# A nanobody against a Bacillus AbrB/MazE/SpoVT protein, swap by swap

The surface this nanobody covers is a patch of strands and adjoining loops on an AbrB/MazE/SpoVT family DNA-binding domain-containing protein from Bacillus. Hydrophobic side chains and exposed backbone lie along the strands, with charged residues around them.

Target sequence: MTIIKKIDKNGQITIPKDMLRELNFKDGLFVSVYRRQHLIIIEQKVNDAVSQCVLRNGRVSVPVELRYLLKIDNFTRLEVNVCLSTQKVFIKPLLQ

Starting nanobody: EVQLVESGGGLVQAGGSLRLSCVASGIGANLKYAAWYRQPPGNERDWVATINPVQTAYADSVKGRFTVSRDNAKNTLYLQMNSLEPEDTATYYCWDQRRDIWGQGTLVTVSS

Backbone model:
């Protein structure tokens, strides 16, 4: 499942409700948010070595460092995918 | 095996305060990534508050009235509940995110 999203002015991305349901992600959950090459990965597995962000009202903050490294602003289109077998959300910035 | 036991629930009048505790026991027990949820009678379990070593977060319905905290030496998670309202009536559950385990809950009843 692929959905196009943008970062809001508070640096947050809204994860589609269907993806949250498939992953069994609930409000109050800490998610790990980190970069692999030019992808942002969000997963439920706790990892103190990366940013931990709270899932709230379907929204997750994308750390400023990651937005800077990947040149993401409020106009950047982001391709959002889910991989159920790994329980991860993949976010790919679409340049242009 | 890690176990979570909540306590501190009871009957309280609206406007009152109550402090819930959740003690984690067992080998390797800790509550670094933990949360409070509540289940009102006949309803789904709702998120209340979440804590890790560097941050806390609250559901909008309790922000400003409830405070989550932790005592690492006692492996105890707390929920300070102030300005209680009848809609805060629920069974309150402690959740350890790393192990995905729940306590058995403690009942809070807020009378008008």
């Amino acid at each position: 499942m692929t959905i196009i999203k943008k970062i809001d002015k508070n640096g947050q991305i809204t994860i589609p409700k269907d993806m949250l349901r498939e992953l069994n992600f609930k409000d109050g959950l800490f998610v790990s948010v980190y970069r692999r090459q030019h992808l942002i990965i969000i997963e439920q597995k706790v990892n103190d070595a990366v940013s931990q962000c709270v899932l709230r009202n379907g929204r997750v903050s994308v750390p400023v460092e990651l937005r800077y490294l990947l040149k993401i602003d409020n106009f950047t289109r982001l391709e959002v995918n889910v991989c159920l077998s790994t329980q991860k959300v993949f976010i790919k910035p679409l340049l242009q | 095996e890690v176990q979570l036991v909540e306590s501190g629930g009871g009957l309280v009048q609206a406007g009152g305060s109550l402090r819930l505790s959740c003690v984690a026991s067992g080998i390797g027990a800790n509550l670094k990534y933990a949360a409070w949820y509540r289940q009102p009678p006949g309803n789904e379990r709702d998120w209340v508050a979440t804590i890790n070593p560097v941050q806390t977060a609250y559901a909008d319905s309790v922000k400003g009235r409830f405070t989550v905290s932790r005592d690492n030496a006692k492996n105890t998670l707390y929920l300070q509940m102030n300005s209680l309202e009848p809609e805060d009536t629920a069974t309150y559950y402690c959740w350890d995110q790393r192990r995905d385990i729940w306590g058995q809950g403690t009942l809070v009843t807020v009378s008008s």

All structures and effects on binding described here come from computation, not experiment. Numbering runs sequentially along each chain and follows no antibody scheme.

At the outset, the binder's Tyr33, Thr50, Asn52, Gln55 and Gln97 gather around the target's Phe30. Binder framework residues Tyr37 and Trp47 cover the target's Lys26 to Gly28, and binder Asp60 pairs with target Arg56. Each mutant is made from, and compared with, the best design so far, called the current lead.

## Alanine 59 to valine

The binder's Ala59, in CDR2, only grazes the target's Arg56. The valine mutant should bind far less tightly than the starting design, and it has no reliable modelled pose. So slight a contact does not explain the loss, though a branched side chain may disturb the neighboring residues that hold target Arg56.

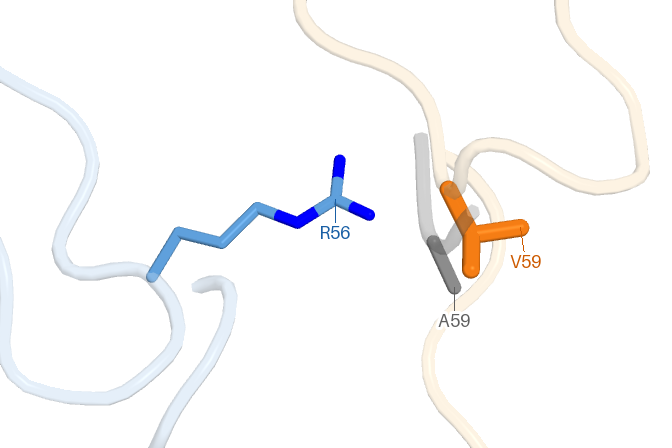
Alanine 59 to valine beside target Arg56, with the old side chain gray, the new one orange and target residues blue. Only one of the repeated predictions is pictured each time, with dashes for its possible hydrogen bonds; the text goes by what most predictions agree on, which may be fewer bonds.

## Alanine 34 to proline

Ala34, in the binder's CDR1, makes no lasting contact with the target. Calculations indicate that proline here strongly disfavors complex formation, and no dependable pose emerges. Proline restricts the backbone and lacks an amide hydrogen, so it may distort the support for neighboring Tyr33.

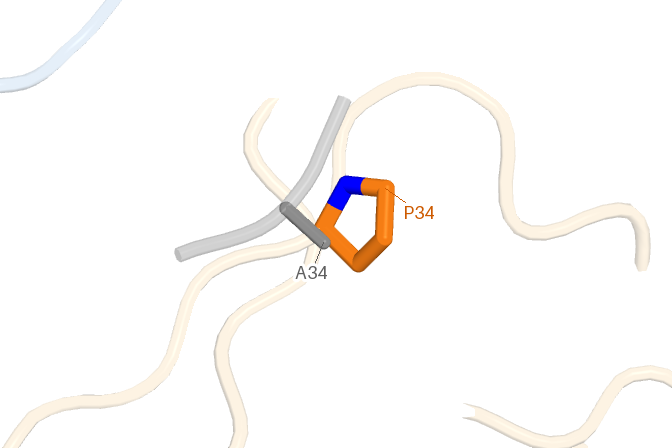
Alanine 34 to proline, with no target residue near enough to draw.

## Arginine 98 to tyrosine

The binder's Arg98, in CDR3, rests against the target's Val46. With tyrosine, predicted binding is severely impaired and the binder's placement becomes uncertain. A rigid ring may fit this spot less easily than a flexible polar chain. The starting design remains the current lead.

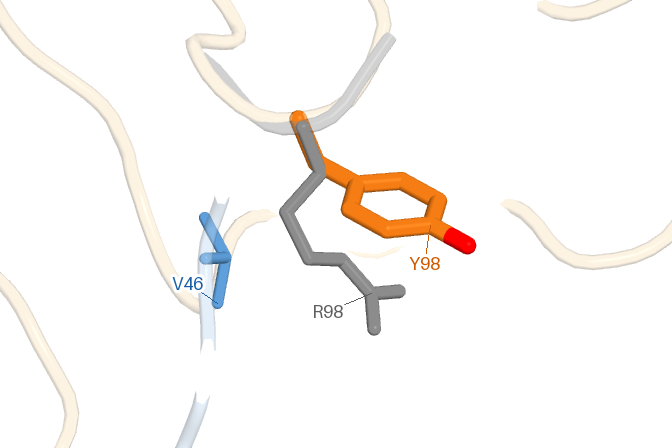
Arginine 98 to tyrosine near target Val46.

## Asparagine 52 to isoleucine, arginine 98 to glutamine

In the binder, Asn52 of CDR2 lies against target Phe30, and Arg98 against target Val46. Together, the swaps are predicted to strengthen binding, and this mutant becomes the current lead.

Ile52 keeps the target's Phe30 and adds its Cys53, while Gln98 still meets its Val46. Binder Tyr33 gains a hydrogen bond to target Gln52, and binder Thr50 and Gln55 shift from target Phe30 to target Val54. Broader hydrophobic contact may help, but neither swap can be credited alone.

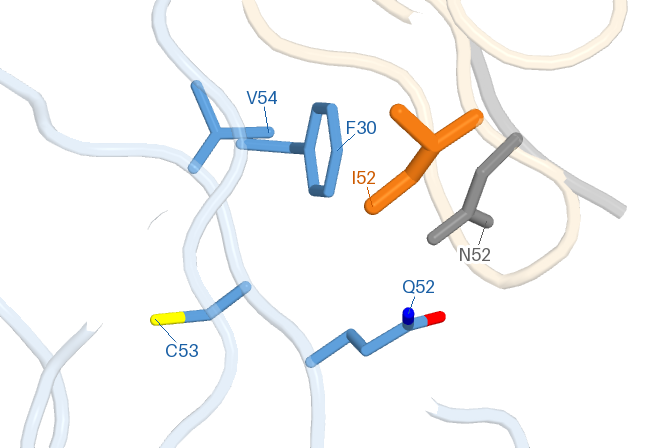
Asparagine 52 to isoleucine among target Phe30, Gln52, Cys53 and Val54.

## Tyrosine 33 to histidine, alanine 57 to tyrosine, tyrosine 58 to threonine

The binder's Tyr33 touches target Phe30, Val46 and Gln52, hydrogen bonding to the last. Its Ala57 meets target Val54, and its Tyr58 backbone bonds to target Arg56. With these swaps, the modelled association seems to deteriorate sharply.

His33 loses target Gln52, Tyr57 reaches target Phe30, and Thr58 keeps the backbone bond. Binder Thr50 loses packing against target Gly28 and Val54, suggesting that the new ring at 57 crowds it.

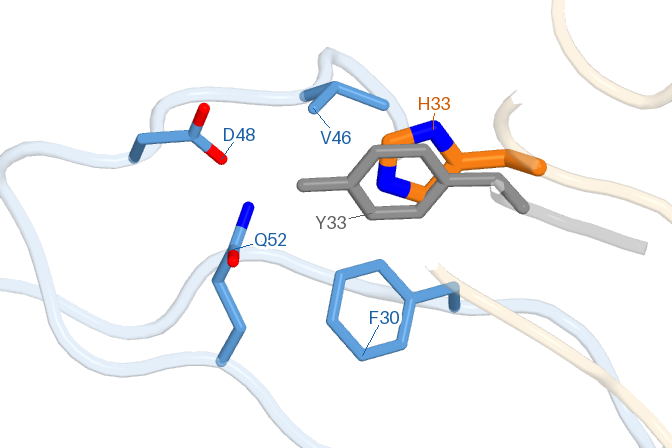
Tyrosine 33 to histidine near target Phe30, Val46, Asp48 and Gln52.

## Tyrosine 33 to phenylalanine, isoleucine 52 to leucine, tyrosine 58 to arginine

Binder Tyr33 hydrogen bonds to target Gln52, binder Ile52 covers target Phe30 and Cys53, and binder Tyr58 holds target Arg56 through its backbone. This mutant should bind less tightly than the current lead.

Phe33 keeps the packing but cannot make the hydrogen bond, Leu52 trades target Cys53 for Val54, and Arg58 retains the backbone bond. A new salt bridge from binder Lys32 to target Asp48 apparently fails to offset the lost bond and altered packing.

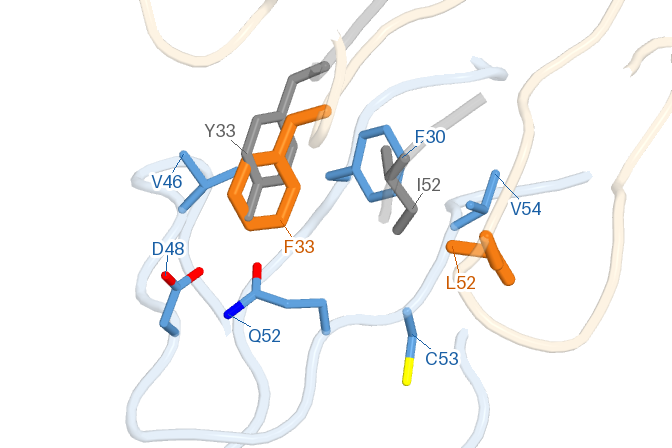
Tyrosine 33 to phenylalanine and isoleucine 52 to leucine near target Phe30, Val46, Gln52, Cys53 and Val54.

## Tyrosine 33 to phenylalanine, tyrosine 58 to phenylalanine

Each swap removes a hydroxyl from the binder, whose Tyr33 bonds to target Gln52 and whose Tyr58 backbone bonds to target Arg56. By calculation, the pair heavily disfavors complex formation, leaving no trustworthy pose. Losing the bond at 33 may contribute, but the contacts do not account for so large a drop.

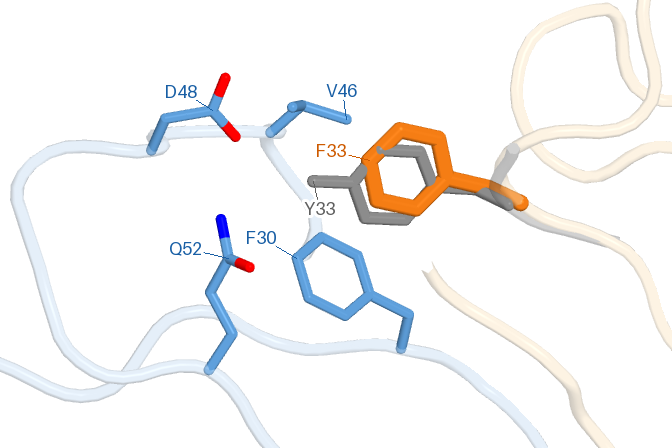
Tyrosine 33 to phenylalanine beside target Phe30, Val46, Asp48 and Gln52.

## Tyrosine 33 to aspartate, isoleucine 52 to asparagine, valine 54 to arginine

The binder's Tyr33 spans target Phe30, Val46 and Gln52, and its Ile52 meets target Phe30 and Cys53. Its own Val54, in CDR2, merely brushes target Gln52. Predicted binding is improved, and all three swaps pass into the current lead.

Asp33 stays against target Phe30 and forms a salt bridge with target Lys45. The restored Asn52 takes over the hydrogen bond to target Gln52, and binder Lys32 pairs with target Asp48. Arg54 makes only glancing contacts. Matching charges along this loop plausibly helps, although the swaps act as a group.

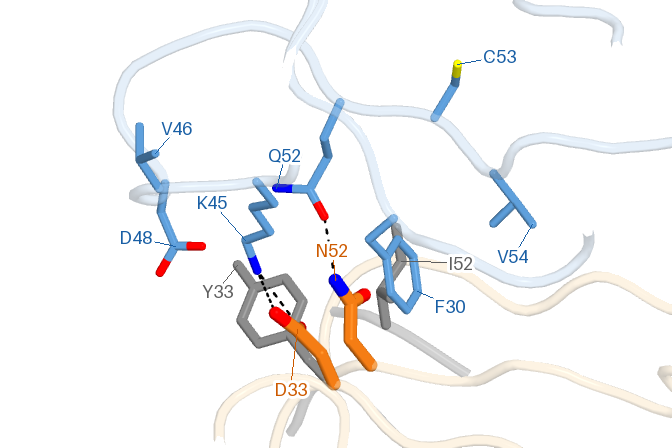
Tyrosine 33 to aspartate and isoleucine 52 to asparagine near target Phe30, Lys45, Asp48, Gln52 and Cys53.

## Threonine 50 to tyrosine, arginine 54 to tyrosine

Binder Thr50 hydrogen bonds to the backbone of target Gly28 and nestles against target Gly28, Phe30 and Val54. Binder Arg54 skims target Asp48, Val50 and Gln52. The two tyrosines are expected to weaken binding greatly, and no convincing pose results. Position 50 is the likelier cause, since a large ring could scarcely reproduce threonine's close fit.

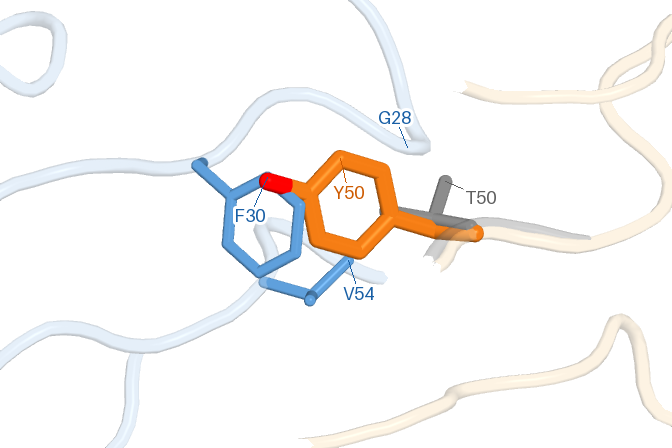
Threonine 50 to tyrosine, laid onto the earlier design's pose, with target Gly28, Phe30 and Val54.

## Glutamine 55 to isoleucine

The binder's Gln55, in CDR2, leans on target Phe30. With isoleucine, the computed association seems to improve, making this mutant the current lead. Ile55 keeps that contact and also packs against target Gln52. A branched hydrocarbon probably covers the aromatic ring at less cost than an amide, which must shed water to do so.

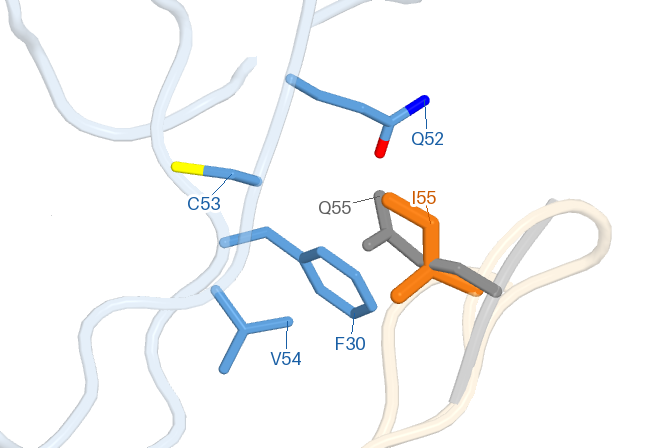
Glutamine 55 to isoleucine near target Phe30, Gln52, Cys53 and Val54.

## Asparagine 52 to phenylalanine, tyrosine 58 to serine, alanine 59 to glycine

Binder Asn52 touches target Phe30 and bonds to target Gln52, while binder Tyr58 and Ala59 adjoin target Arg56. This mutant should bind much less tightly than the current lead, and its pose is unresolved. Phenylalanine cannot supply the hydrogen bond and glycine may loosen the backbone, but the causes cannot be separated.

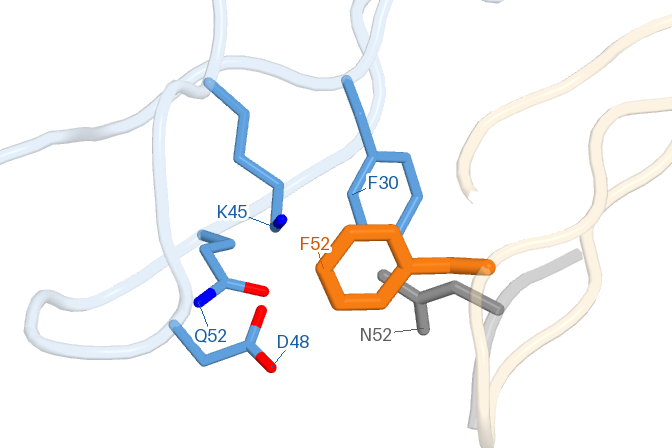
Asparagine 52 to phenylalanine near target Phe30, Lys45, Asp48 and Gln52.

## Aspartate 33 to tyrosine, glutamine 98 to arginine

These swaps restore two starting residues. Binder Asp33 touches target Phe30 and pairs with target Lys45, whereas binder Gln98 has no persistent partner. Calculations indicate that the reversions strongly disfavor complex formation.

Tyr33 and Arg98 both regain target Val46, and Tyr33 bonds to target Asp48. However, the Lys45 salt bridge disappears, as does the bond from binder Asn52 to target Gln52. Those polar links seem worth more than the recovered packing.

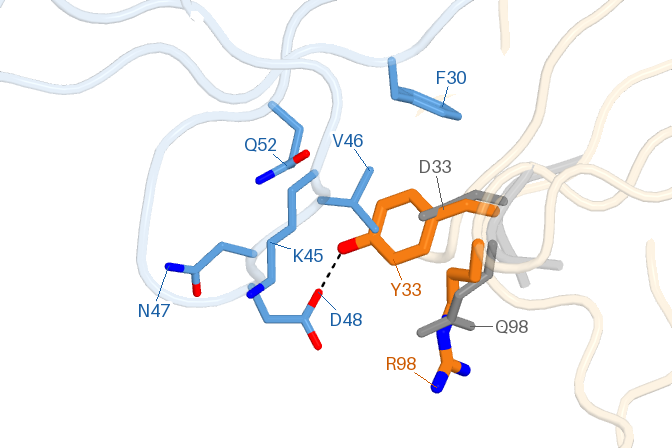
Aspartate 33 to tyrosine and glutamine 98 to arginine near target Phe30, Lys45, Val46, Asp48 and Gln52.

## Asparagine 52 to threonine, alanine 57 to asparagine

Binder Asn52 contacts target Phe30 and Gln52, and binder Ala57 sits against target Val54. Modelled binding is greatly impaired by this pair.

Asn57 adds a hydrogen bond to target Arg56, but Thr52 makes none to target Gln52. Binder Lys32 loses its salt bridge, and binder Thr50 loses packing on target Gly28 and Phe30. One new bond apparently cannot repay a looser center.

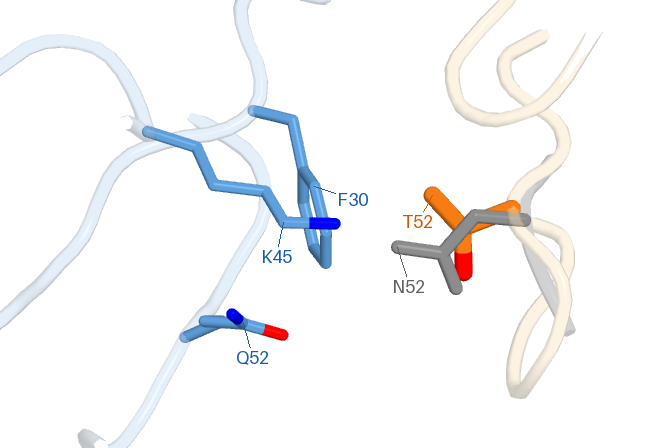
Asparagine 52 to threonine beside target Phe30, Lys45 and Gln52.

## Isoleucine 55 to proline, tyrosine 58 to phenylalanine, glutamine 97 to isoleucine

Binder Ile55 covers target Phe30 and Gln52, and the binder's Tyr58 backbone holds target Arg56. Gln97, in CDR3, lies on target Leu29 and Phe30 and bonds to the Phe30 backbone. The swaps are predicted to weaken binding drastically, with no credible pose. Isoleucine's side chain cannot hydrogen bond to the target strand, and proline may bend CDR2; either could be responsible.

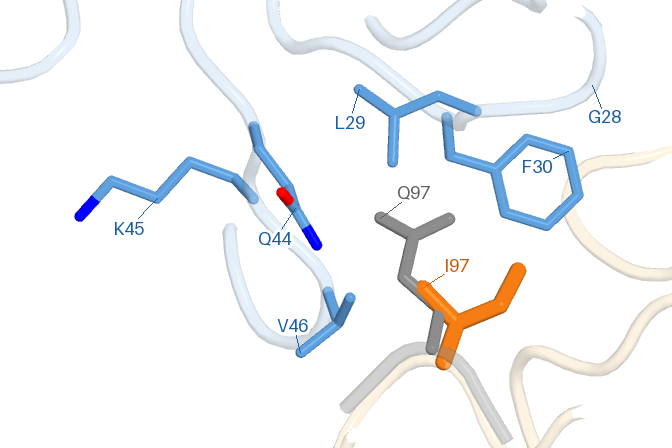
Glutamine 97 to isoleucine near target Gly28, Leu29, Phe30 and Gln44.

## Tyrosine 58 to arginine

Binder Tyr58 engages target Arg56 through its main chain. With arginine alone, the predicted association seems to hold, and the current lead stays. The backbone bond survives, probably because it needs no particular side chain, and binder Asp60 gains a bond to target Asn57. This hints that the earlier loss with Arg58 came from the accompanying swaps at 33 and 52.

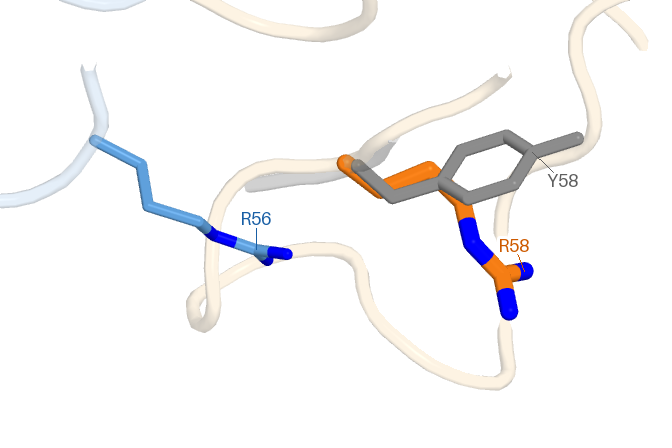
Tyrosine 58 to arginine beside target Arg56.

## Glutamine 98 to arginine

Binder Gln98 has no regular contact with the target. The arginine mutant should bind about as well as the current lead, which is retained. Arg98 forms a salt bridge with target Asp48 but approaches target Lys45, so attraction and repulsion may cancel. The result points to aspartate 33 to tyrosine as the costly half of the earlier double reversion.

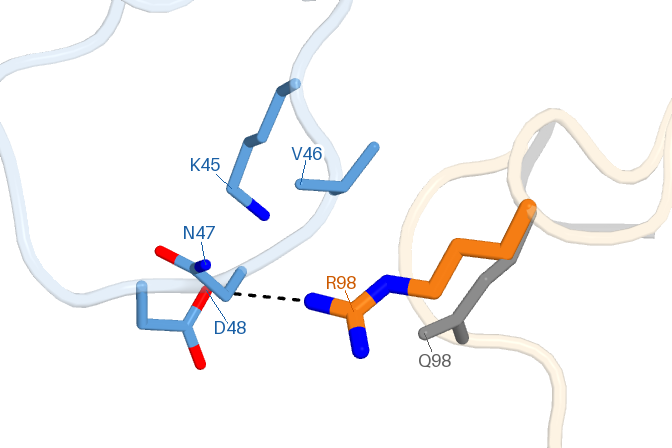
Glutamine 98 to arginine near target Lys45, Val46, Asn47 and Asp48.

## Lysine 32 to glutamine, isoleucine 51 to lysine, isoleucine 55 to asparagine

Binder Lys32, in CDR1, pairs with target Asp48 while lying near the like-charged target Lys45. Binder Ile51 grazes target Phe30, and binder Ile55 covers target Phe30 and Gln52. By calculation, these swaps disfavor complex formation.

Gln32 loses contact, and Lys51 remains marginal. Asn55 bonds to target Gln52 and binder Arg54 to the target's Asp48 backbone, but these gains apparently fall short of replacing a salt bridge and a hydrophobic side chain.

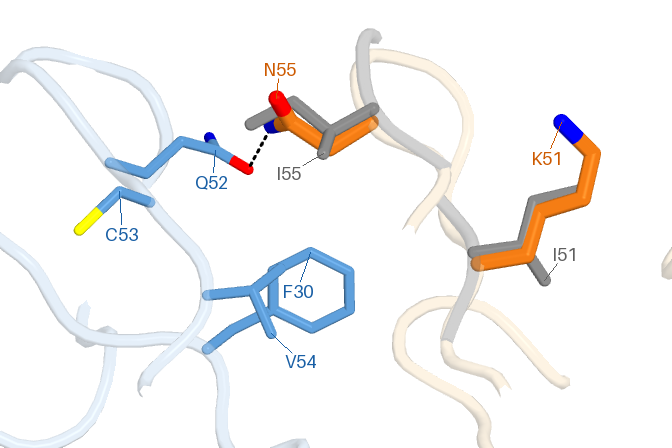
Isoleucine 55 to asparagine and isoleucine 51 to lysine near target Phe30, Gln52, Cys53 and Val54.

## Lysine 32 to histidine, asparagine 52 to tyrosine

Binder Lys32 bridges to target Asp48, and binder Asn52 touches target Phe30 and bonds to target Gln52. Computed binding is badly impaired.

His32 only brushes target Lys45, while Tyr52 lies against target Phe30 and Lys45. Both polar links vanish, and binder Thr50 and Ile55 each lose a packing contact, suggesting that the ring at 52 displaces its neighbors.

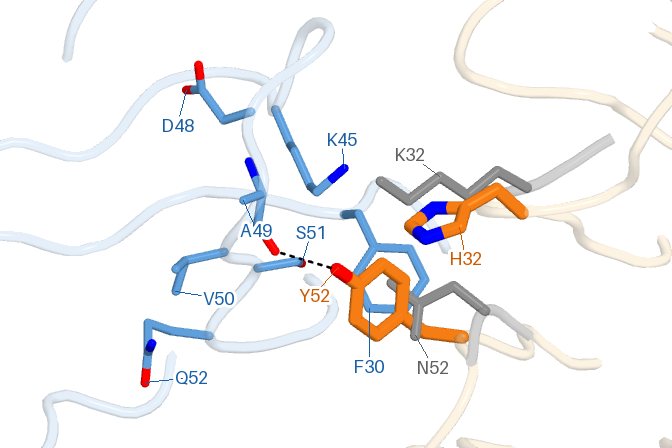
Asparagine 52 to tyrosine and lysine 32 to histidine near target Phe30, Lys45, Asp48 and Gln52.

## What this target wants from a binder

The best design is the lead established by glutamine 55 to isoleucine. It also carries tyrosine 33 to aspartate, valine 54 to arginine and arginine 98 to glutamine. It is predicted to bind far better than the start, with a confidently modelled interface.

Best design: EVQLVESGGGLVQAGGSLRLSCVASGIGANLKDAAWYRQPPGNERDWVATINPRITAYADSVKGRFTVSRDNAKNTLYLQMNSLEPEDTATYYCWDQQRDIWGQGTLVTVSS

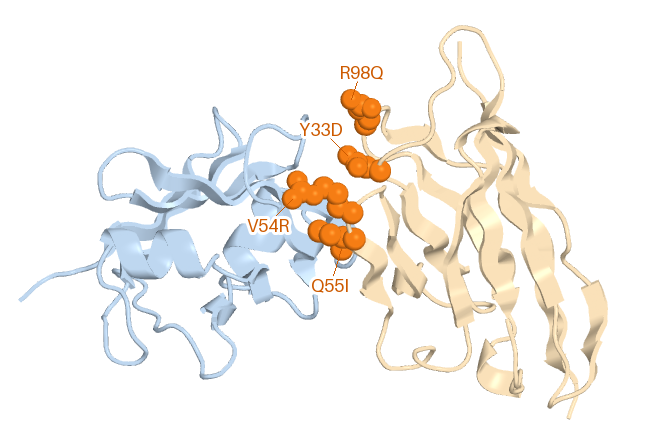
The whole final complex, with the target pale blue, the binder pale orange and side chains that differ from the start as orange spheres.

The predictions favor a close, compact fit around the target's Phe30. On the binder, that means hydrophobic isoleucine at 55, small Thr50 and Ala57 against target Val54, and polar groups that reach the target's backbone, as Thr50 and Gln97 do. Alongside Asp33, Asn52 suits the target's Gln52.

At the edges, the predictions favor complementary charge: binder Asp33 for target Lys45, binder Lys32 for target Asp48, and binder Asp60 for target Arg56. The binder's Tyr37, Trp47, Trp95 and Trp102 cover the target's Lys26 to Leu29, although they and Asp60 are never varied. Binder positions 58 and 98 tolerate arginine without predicted gain.

Single swaps argue against proline at binder position 34, valine at 59 and tyrosine at 98. Combined swaps also caution, less conclusively, against aromatic rings at 50, 52 and 57, and against giving up the charge pairs at 32 and 33.